User: The target is a type II toxin-antitoxin system RelE/ParE family toxin from Pseudomonadota, possibly a single domain of it: MRRYRVLRHPSVADDLADIAWLIADYAGREIALRKVDEIETVIQELGKVPHKGSLRSEIAHGLRAIPAAGKGVVCFTVDDEHQVVRIVAIGYAGSDWTRVTQNRT
The starting binder is a nanobody, numbered sequentially along its chain rather than by an antibody scheme: EVQLVESGGGTVQPGGSLRLSCEVSGTFFIIVEMGWDRQAPGKQRELVATISRTGSIYYADSVKGRFAISRDKDKNTVYLEMNNLKPEDTAVYYCDVFALLLRTGRLVDSWGQGTQVTVSS

In silico complex, binder last:
Amino acid sequence: MRRYRVLRHPSVADDLADIAWLIADYAGREIALRKVDEIETVIQELGKVPHKGSLRSEIAHGLRAIPAAGKGVVCFTVDDEHQVVRIVAIGYAGSDWTRVTQNRT
Amino acid sequence: EVQLVESGGGTVQPGGSLRLSCEVSGTFFIIVEMGWDRQAPGKQRELVATISRTGSIYYADSVKGRFAISRDKDKNTVYLEMNNLKPEDTAVYYCDVFALLLRTGRLVDSWGQGTQVTVSS
């Protein structure tokens, strides 16, 4: 099975940490653990099946978005020439991920 | 994984002060929240204070106005300044961390071995 590399914008770690705090504050640490694990699973599956999600060209050329963990969205691009998926941003529960994504593309 | 080392415990008289420290070490992690729990002999563990990555602070009612939590972001260290200590504050104090591991993208909820605080005349 051909697998793409999954790379992440440096700020994606902060996106995940912010989401973890939001969920833990609202719903508890056990739920935060589970939701972040679901988001990570979606991210890793993009290495196997990179052309998932909805194309969102109105935000940035080649940008794709896929739901994760109910209220989450993973925003990414696919570089077929180098076989790379680039995770650009992760949003959750009404965050302004569209504008955040544009600032990183 | 992360590792936690508590220090600063000891024996003091009622009305005394102690400062607890907890250093969090490991590779490639972001702290989401840190805090302190305590457990007295024969009693259930209770949450004492927390501080989040955004600076939000919580205190249990039993310690409000007497204890102060703070953190040093440069050293991944959390402190608990304990003032006007009372016999009922006697317990093992555990540092607690809720962290994102960057290599795996997973959250962990970890705590240390504890440090004894004894308040007696």
Where do the two meet?

Advisor: The structures and the effect of every substitution are computed predictions, with no lab measurement behind them. The site is mostly helical. The target offers a nonpolar surface of Ala13, Leu16, Ala17, Ala20, Trp21, Ala24, Ala32, Leu33 and Val36, along with charged residues including Asp14, Asp18, Asp25, Arg29, Asp37 and Glu40.

The binder covers the nonpolar part with Ile30 and Val32 in CDR1, Ser52 in CDR2, and Phe98, Leu100 and Leu107 in CDR3. Its Glu33, Asp96 and Asp109 form salt bridges with the target's Arg29, its Arg53 with Asp14 and Asp18, and its Arg106 with Asp37. Each candidate is compared with the template, meaning the best design so far.

User: Is the L107F candidate predicted to be a stronger binder?

Advisor: No, it is predicted to be far weaker. In CDR3, the binder's Leu107 nestles against the target's Ala20, Ala32, Leu33 and Val36. With phenylalanine there, the complex cannot be modelled with confidence, so there are no reliable new contacts to read. The likely problem is shape: a broad, rigid ring may not fit where a branched leucine does. Leu107 stays.

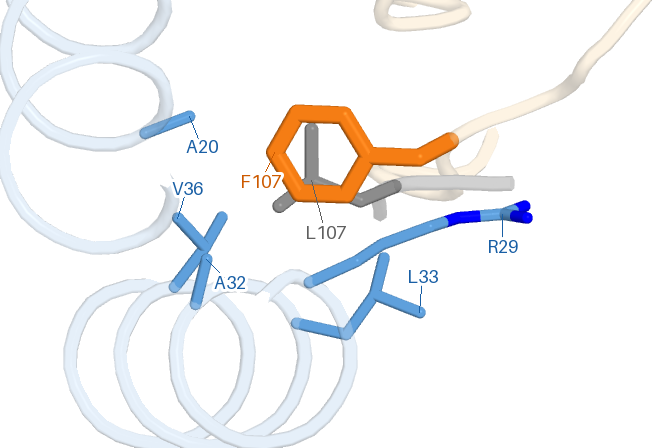
L107F beside the target's Ala20, Arg29, Ala32, Leu33 and Val36, with the old side chain gray, the new one orange and target residues blue. Only one of the repeated predictions is pictured each time, with dashes for its possible hydrogen bonds; some don't hold up in repeat predictions, and the text doesn't count them.

User: Is predicted binding impaired by Y58K?

Advisor: Not at all; it is enhanced in the prediction. The binder's Tyr58, in CDR2, has no consistent contact with the target, whereas Lys58 forms a salt bridge with the target's Asp25. A long, flexible, positively charged side chain seems well suited to reaching this acid. Y58K enters the template.

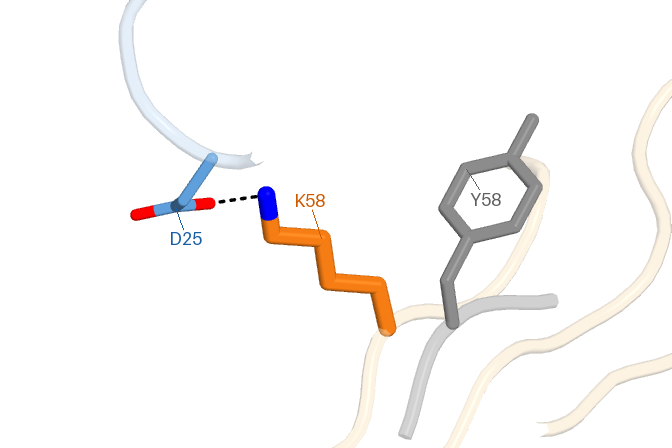
Y58K with the target's Asp25.

User: Is the D96Q candidate a weaker or stronger partner for the target?

Advisor: Apparently neither, going by the prediction. The binder's Asp96, in CDR3, forms a salt bridge with the target's Arg29, and Gln96 replaces it with a hydrogen bond. Losing the charge may matter little because the binder's Glu33 and Asp109 still pair with that arginine. The template keeps Asp96.

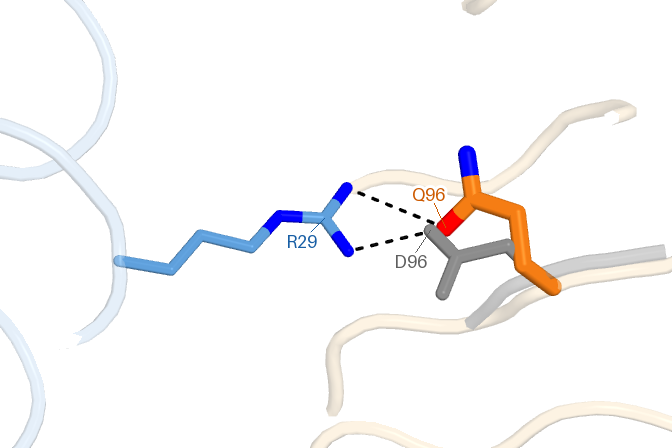
D96Q with the target's Arg29.

User: Up, down or flat: how does I30V affect computed binding?

Advisor: Flat. The binder's Ile30, in CDR1, rests on the target's Ala13, while the shorter valine only grazes Ala13 and Ala17. Meanwhile the binder's Glu33 gains a hydrogen bond to the target's Trp21. Either that offsets the looser packing or the packing contributes little. Ile30 remains.

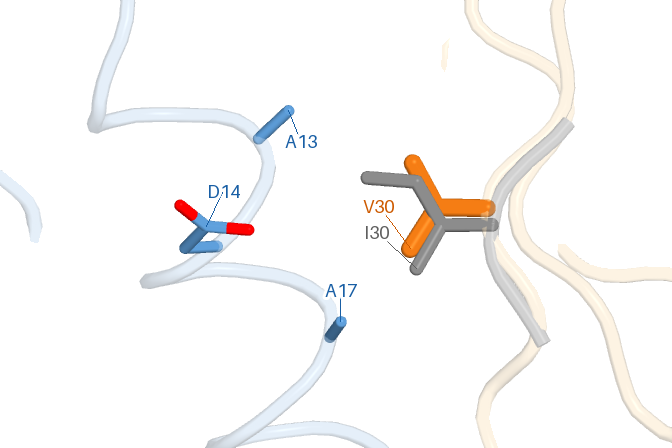
I30V near the target's Ala13, Asp14 and Ala17.

User: What does S52L do to binding?

Advisor: It is predicted to weaken binding. The binder's Ser52, in CDR2, sits against the target's Trp21, yet the larger leucine hardly reaches that ring. Other binder contacts shift: Arg53 now packs against Asp18 and Trp21, Thr54 meets Trp21, and Phe98 loses the target's Ala24. This suggests that the extra bulk disturbs how the loops sit. Ser52 is kept.

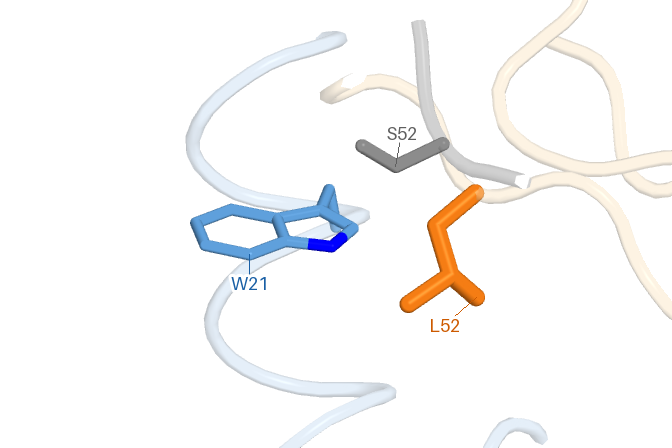
S52L beside the target's Trp21.

User: Does T54P make a stronger binder?

Advisor: Yes, stronger in the prediction. The template's Thr54, in CDR2, makes no lasting contact, but Pro54 lies against the target's Trp21, and the binder's Ile30 picks up the target's Ala17. Proline's ring often stacks well on aromatic side chains, which plausibly helps here. T54P is carried forward.

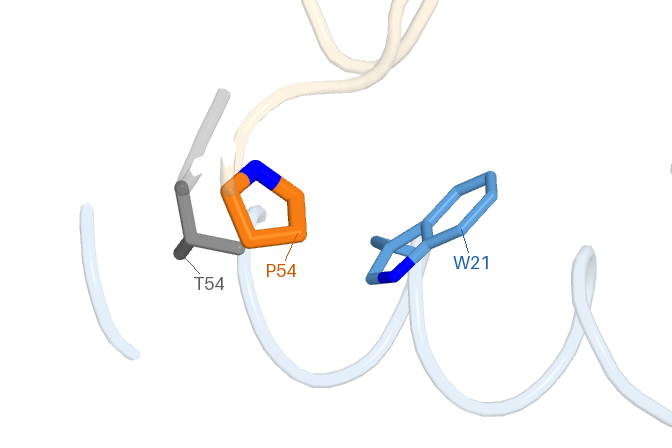
T54P beside the target's Trp21.

User: At the same position, is binding impaired by P54L?

Advisor: Yes, it is predicted to be impaired. Leucine gives up proline's contact with the target's Trp21 and merely brushes Asp18. The binder's Ser56 now packs on Trp21, but its Ile30 loses Ala17. Being nonpolar seems insufficient at position 54 if the side chain misses the tryptophan. The template keeps Pro54.

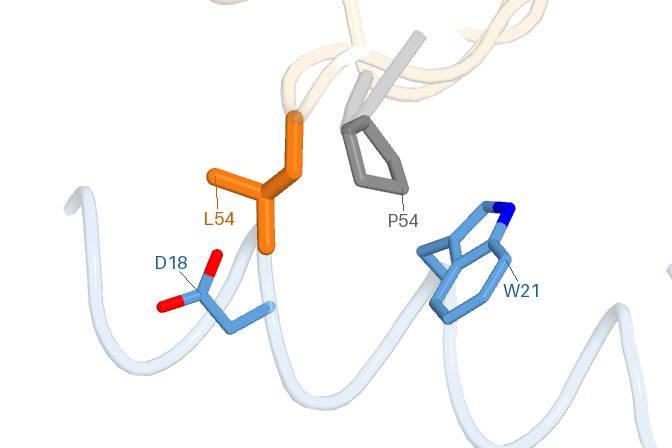
P54L with the target's Asp18 and Trp21.

User: Is the G105W candidate a weaker or stronger partner?

Advisor: Stronger, the prediction suggests. The binder's Gly105, in CDR3, has no side chain and only skims the target's Val36 and Glu40. Trp105 spreads over the target's Ala13, Leu16, Glu40 and the strand residue Arg8. Its broad ring probably covers surface that glycine leaves open, including the nonpolar stems of the charged side chains. G105W joins Y58K and T54P in the template.

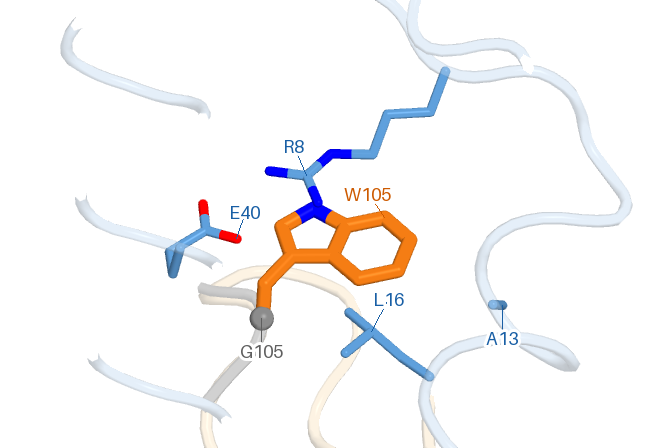
G105W with the target's Arg8, Ala13, Leu16 and Glu40.

User: Does P54Y send predicted binding up, down or neither?

Advisor: It stays flat. Like proline, Tyr54 packs against the target's Trp21, and it also packs against and hydrogen-bonds to Asp18. Elsewhere, the binder's Phe98 gains the target's Ala20, but Ile30 and Leu100 lose Ala17, and Leu102 loses Ala13. Gains and losses may cancel. Comparing proline, tyrosine and leucine, the common requirement at position 54 appears to be contact with Trp21. Pro54 stays.

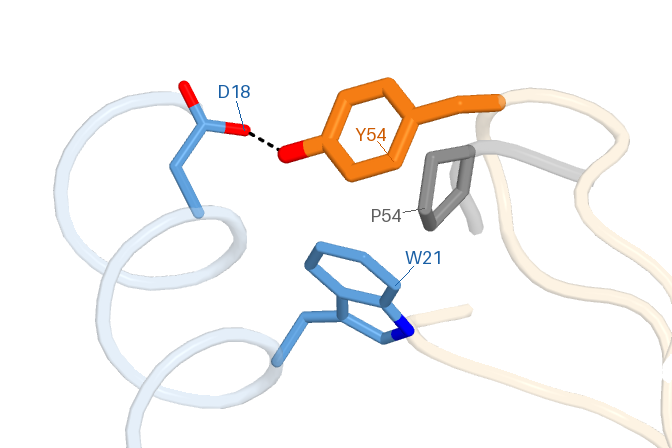
P54Y with the target's Asp18 and Trp21.

User: What does D96Q do to binding on the current template?

Advisor: Nothing notable; predicted binding holds steady. Once again the binder's residue 96 trades a salt bridge to the target's Arg29 for a hydrogen bond. A neutral polar partner seems adequate in both backgrounds, with the binder's other acids still in place. Asp96 is retained.

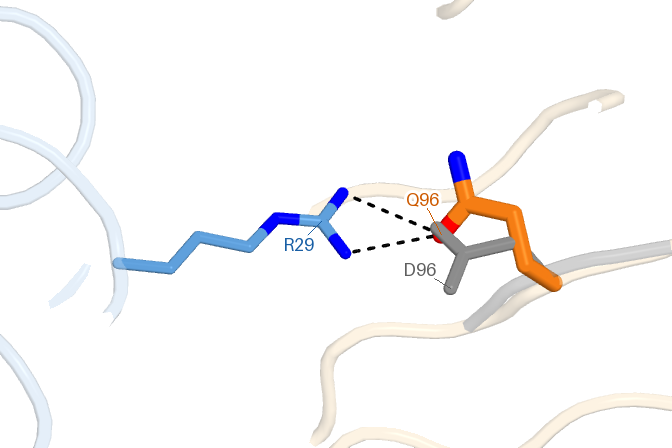
D96Q on the updated template, with the target's Arg29.

User: Is the V32R candidate a stronger binder?

Advisor: No, it is expected to be much weaker. The binder's Val32, in CDR1, fits against the target's Ala17, Ala20 and Trp21. With arginine, no dependable arrangement of the complex emerges. Presumably a long, charged side chain is hard to accommodate on this close-packed nonpolar patch, even with acidic target residues nearby. Val32 stays.

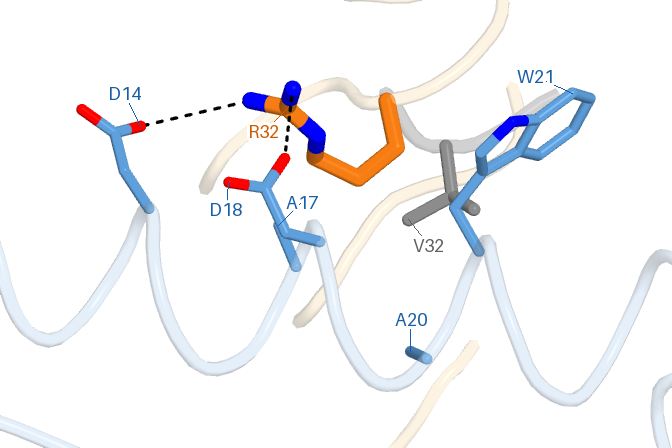
V32R near the target's Asp14, Ala17, Asp18, Ala20 and Trp21.

User: Is binding impaired by S56D?

Advisor: No, it is predicted to be preserved. The binder's Ser56, in CDR2, makes only glancing contact with the target's Trp21, and the same holds for aspartate. The position probably lies far enough toward the rim for the new charge to remain in water. The template keeps Ser56.

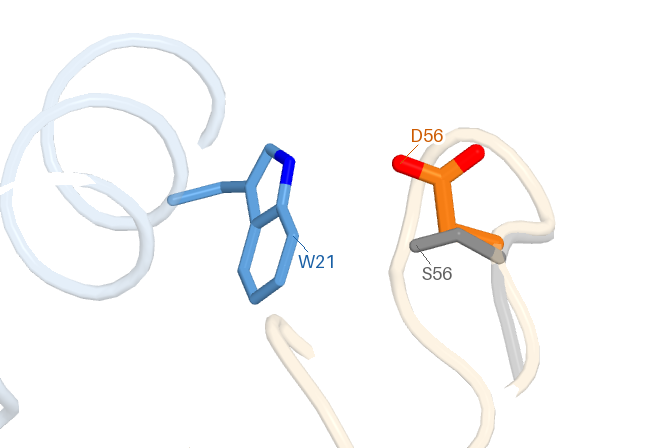
S56D near the target's Trp21.

User: Does F98L make a weaker or stronger partner for the target?

Advisor: Neither, as far as the prediction shows. The binder's Phe98, in CDR3, lies against the target's Ala24, Arg29, Ala32 and Leu33, while leucine keeps only Arg29. The contacts do not explain why that loss costs so little. Phe98 remains in the template.

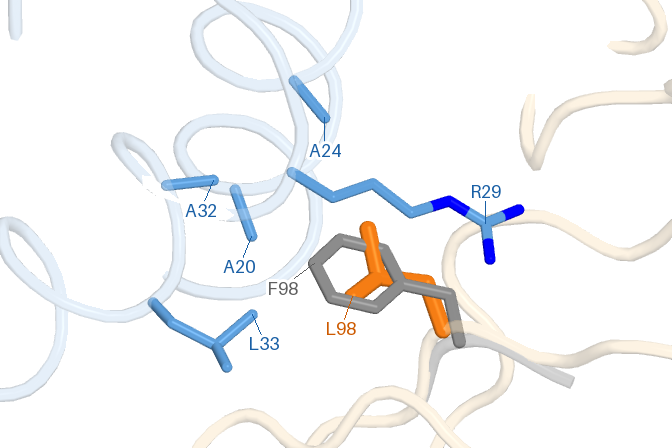
F98L with the target's Ala20, Ala24, Arg29, Ala32 and Leu33.

User: Up, down or flat for predicted binding with V32I?

Advisor: Flat. The binder's Ile32 meets the same target residues as valine: Ala17, Ala20 and Trp21. Set beside the arginine result, this suggests room for one more carbon, provided the side chain stays compact and nonpolar. Val32 is kept.

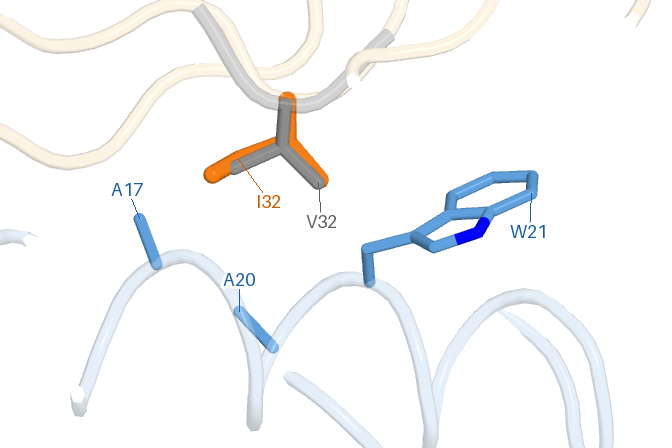
V32I against the target's Ala17, Ala20 and Trp21.

User: What does L100W do to binding?

Advisor: It weakens predicted binding sharply. The binder's Leu100, in CDR3, packs against the target's Leu16 and Ala17. Tryptophan keeps both, reaches Val36 and Glu40, and hydrogen-bonds to the backbone of Leu16, so the contacts alone do not account for the drop. One possibility is crowding, since the binder's Trp105 and Leu107 already cover that area. A larger footprint need not mean a better fit, and Leu100 stays.

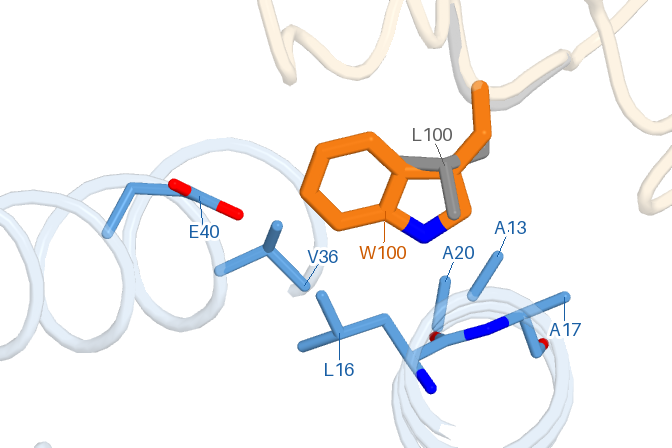
L100W with the target's Ala13, Leu16, Ala17, Ala20, Val36 and Glu40.

User: Is the F98N candidate a stronger binder?

Advisor: No, it is far weaker in the prediction. Asn98 keeps the target's Arg29 but loses Ala24, Ala32 and Leu33, while the binder's Arg53 gains packing on Trp21. Leucine loses the same contacts at position 98 without a clear penalty, so polarity is the likelier cause: an amide is costly to take out of water and place in nonpolar surroundings. The template keeps Phe98.

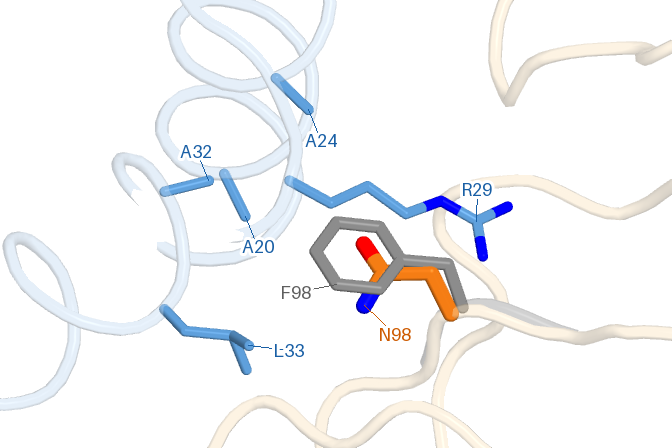
F98N with the target's Ala20, Ala24, Arg29, Ala32 and Leu33.

User: Does S56M impair binding?

Advisor: No, computed binding is preserved. Methionine packs against the target's Trp21, which the binder's Ser56 only brushes, yet the added contact brings no clear gain. Together with the aspartate result, this points to a tolerant rim position. Ser56 stays.

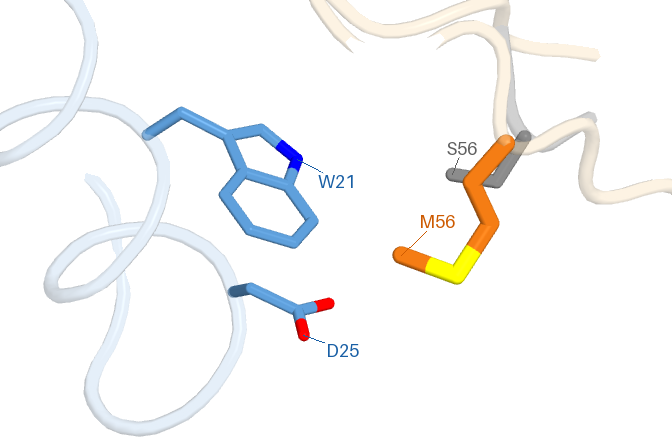
S56M near the target's Trp21 and Asp25.

User: Which design comes out best overall?

Advisor: The template carrying T54P+Y58K+G105W, which has a confidently modelled interface and is predicted to bind far better than the starting nanobody: EVQLVESGGGTVQPGGSLRLSCEVSGTFFIIVEMGWDRQAPGKQRELVATISRPGSIKYADSVKGRFAISRDKDKNTVYLEMNNLKPEDTAVYYCDVFALLLRTWRLVDSWGQGTQVTVSS

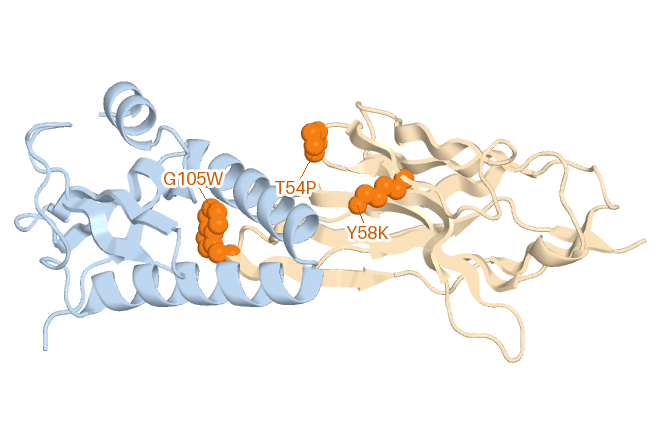
The whole final complex, with the target pale blue, the binder pale orange and the side chains that differ from the start as orange spheres.

User: What does this target want from a binder?

Advisor: The predictions favor a closely fitted nonpolar core on its helices. On the binder, that means valine or isoleucine at 32, phenylalanine or leucine at 98, and leucine at 100 and 107. Around this core, they favor a small serine at 52 and proline or tyrosine at 54 against the target's Trp21.

The predicted gains all come at binder positions that start with little or no contact: Pro54 meets Trp21, Lys58 pairs with Asp25, and Trp105 covers Arg8, Ala13, Leu16 and Glu40. The favored design also keeps the binder's Arg53 and Arg106 facing target acids, and Glu33 and Asp109 facing Arg29, though no candidate tests these individually. Binder positions 30, 56 and 96 tolerate the substitutions tried.

What the predictions disfavor is charge or polarity in the core, as with arginine at 32 or asparagine at 98, and larger aromatic rings in place of the leucines at 100 and 107. Leucine at 52 or 54, where it fails to settle against the target's Trp21, is also best avoided.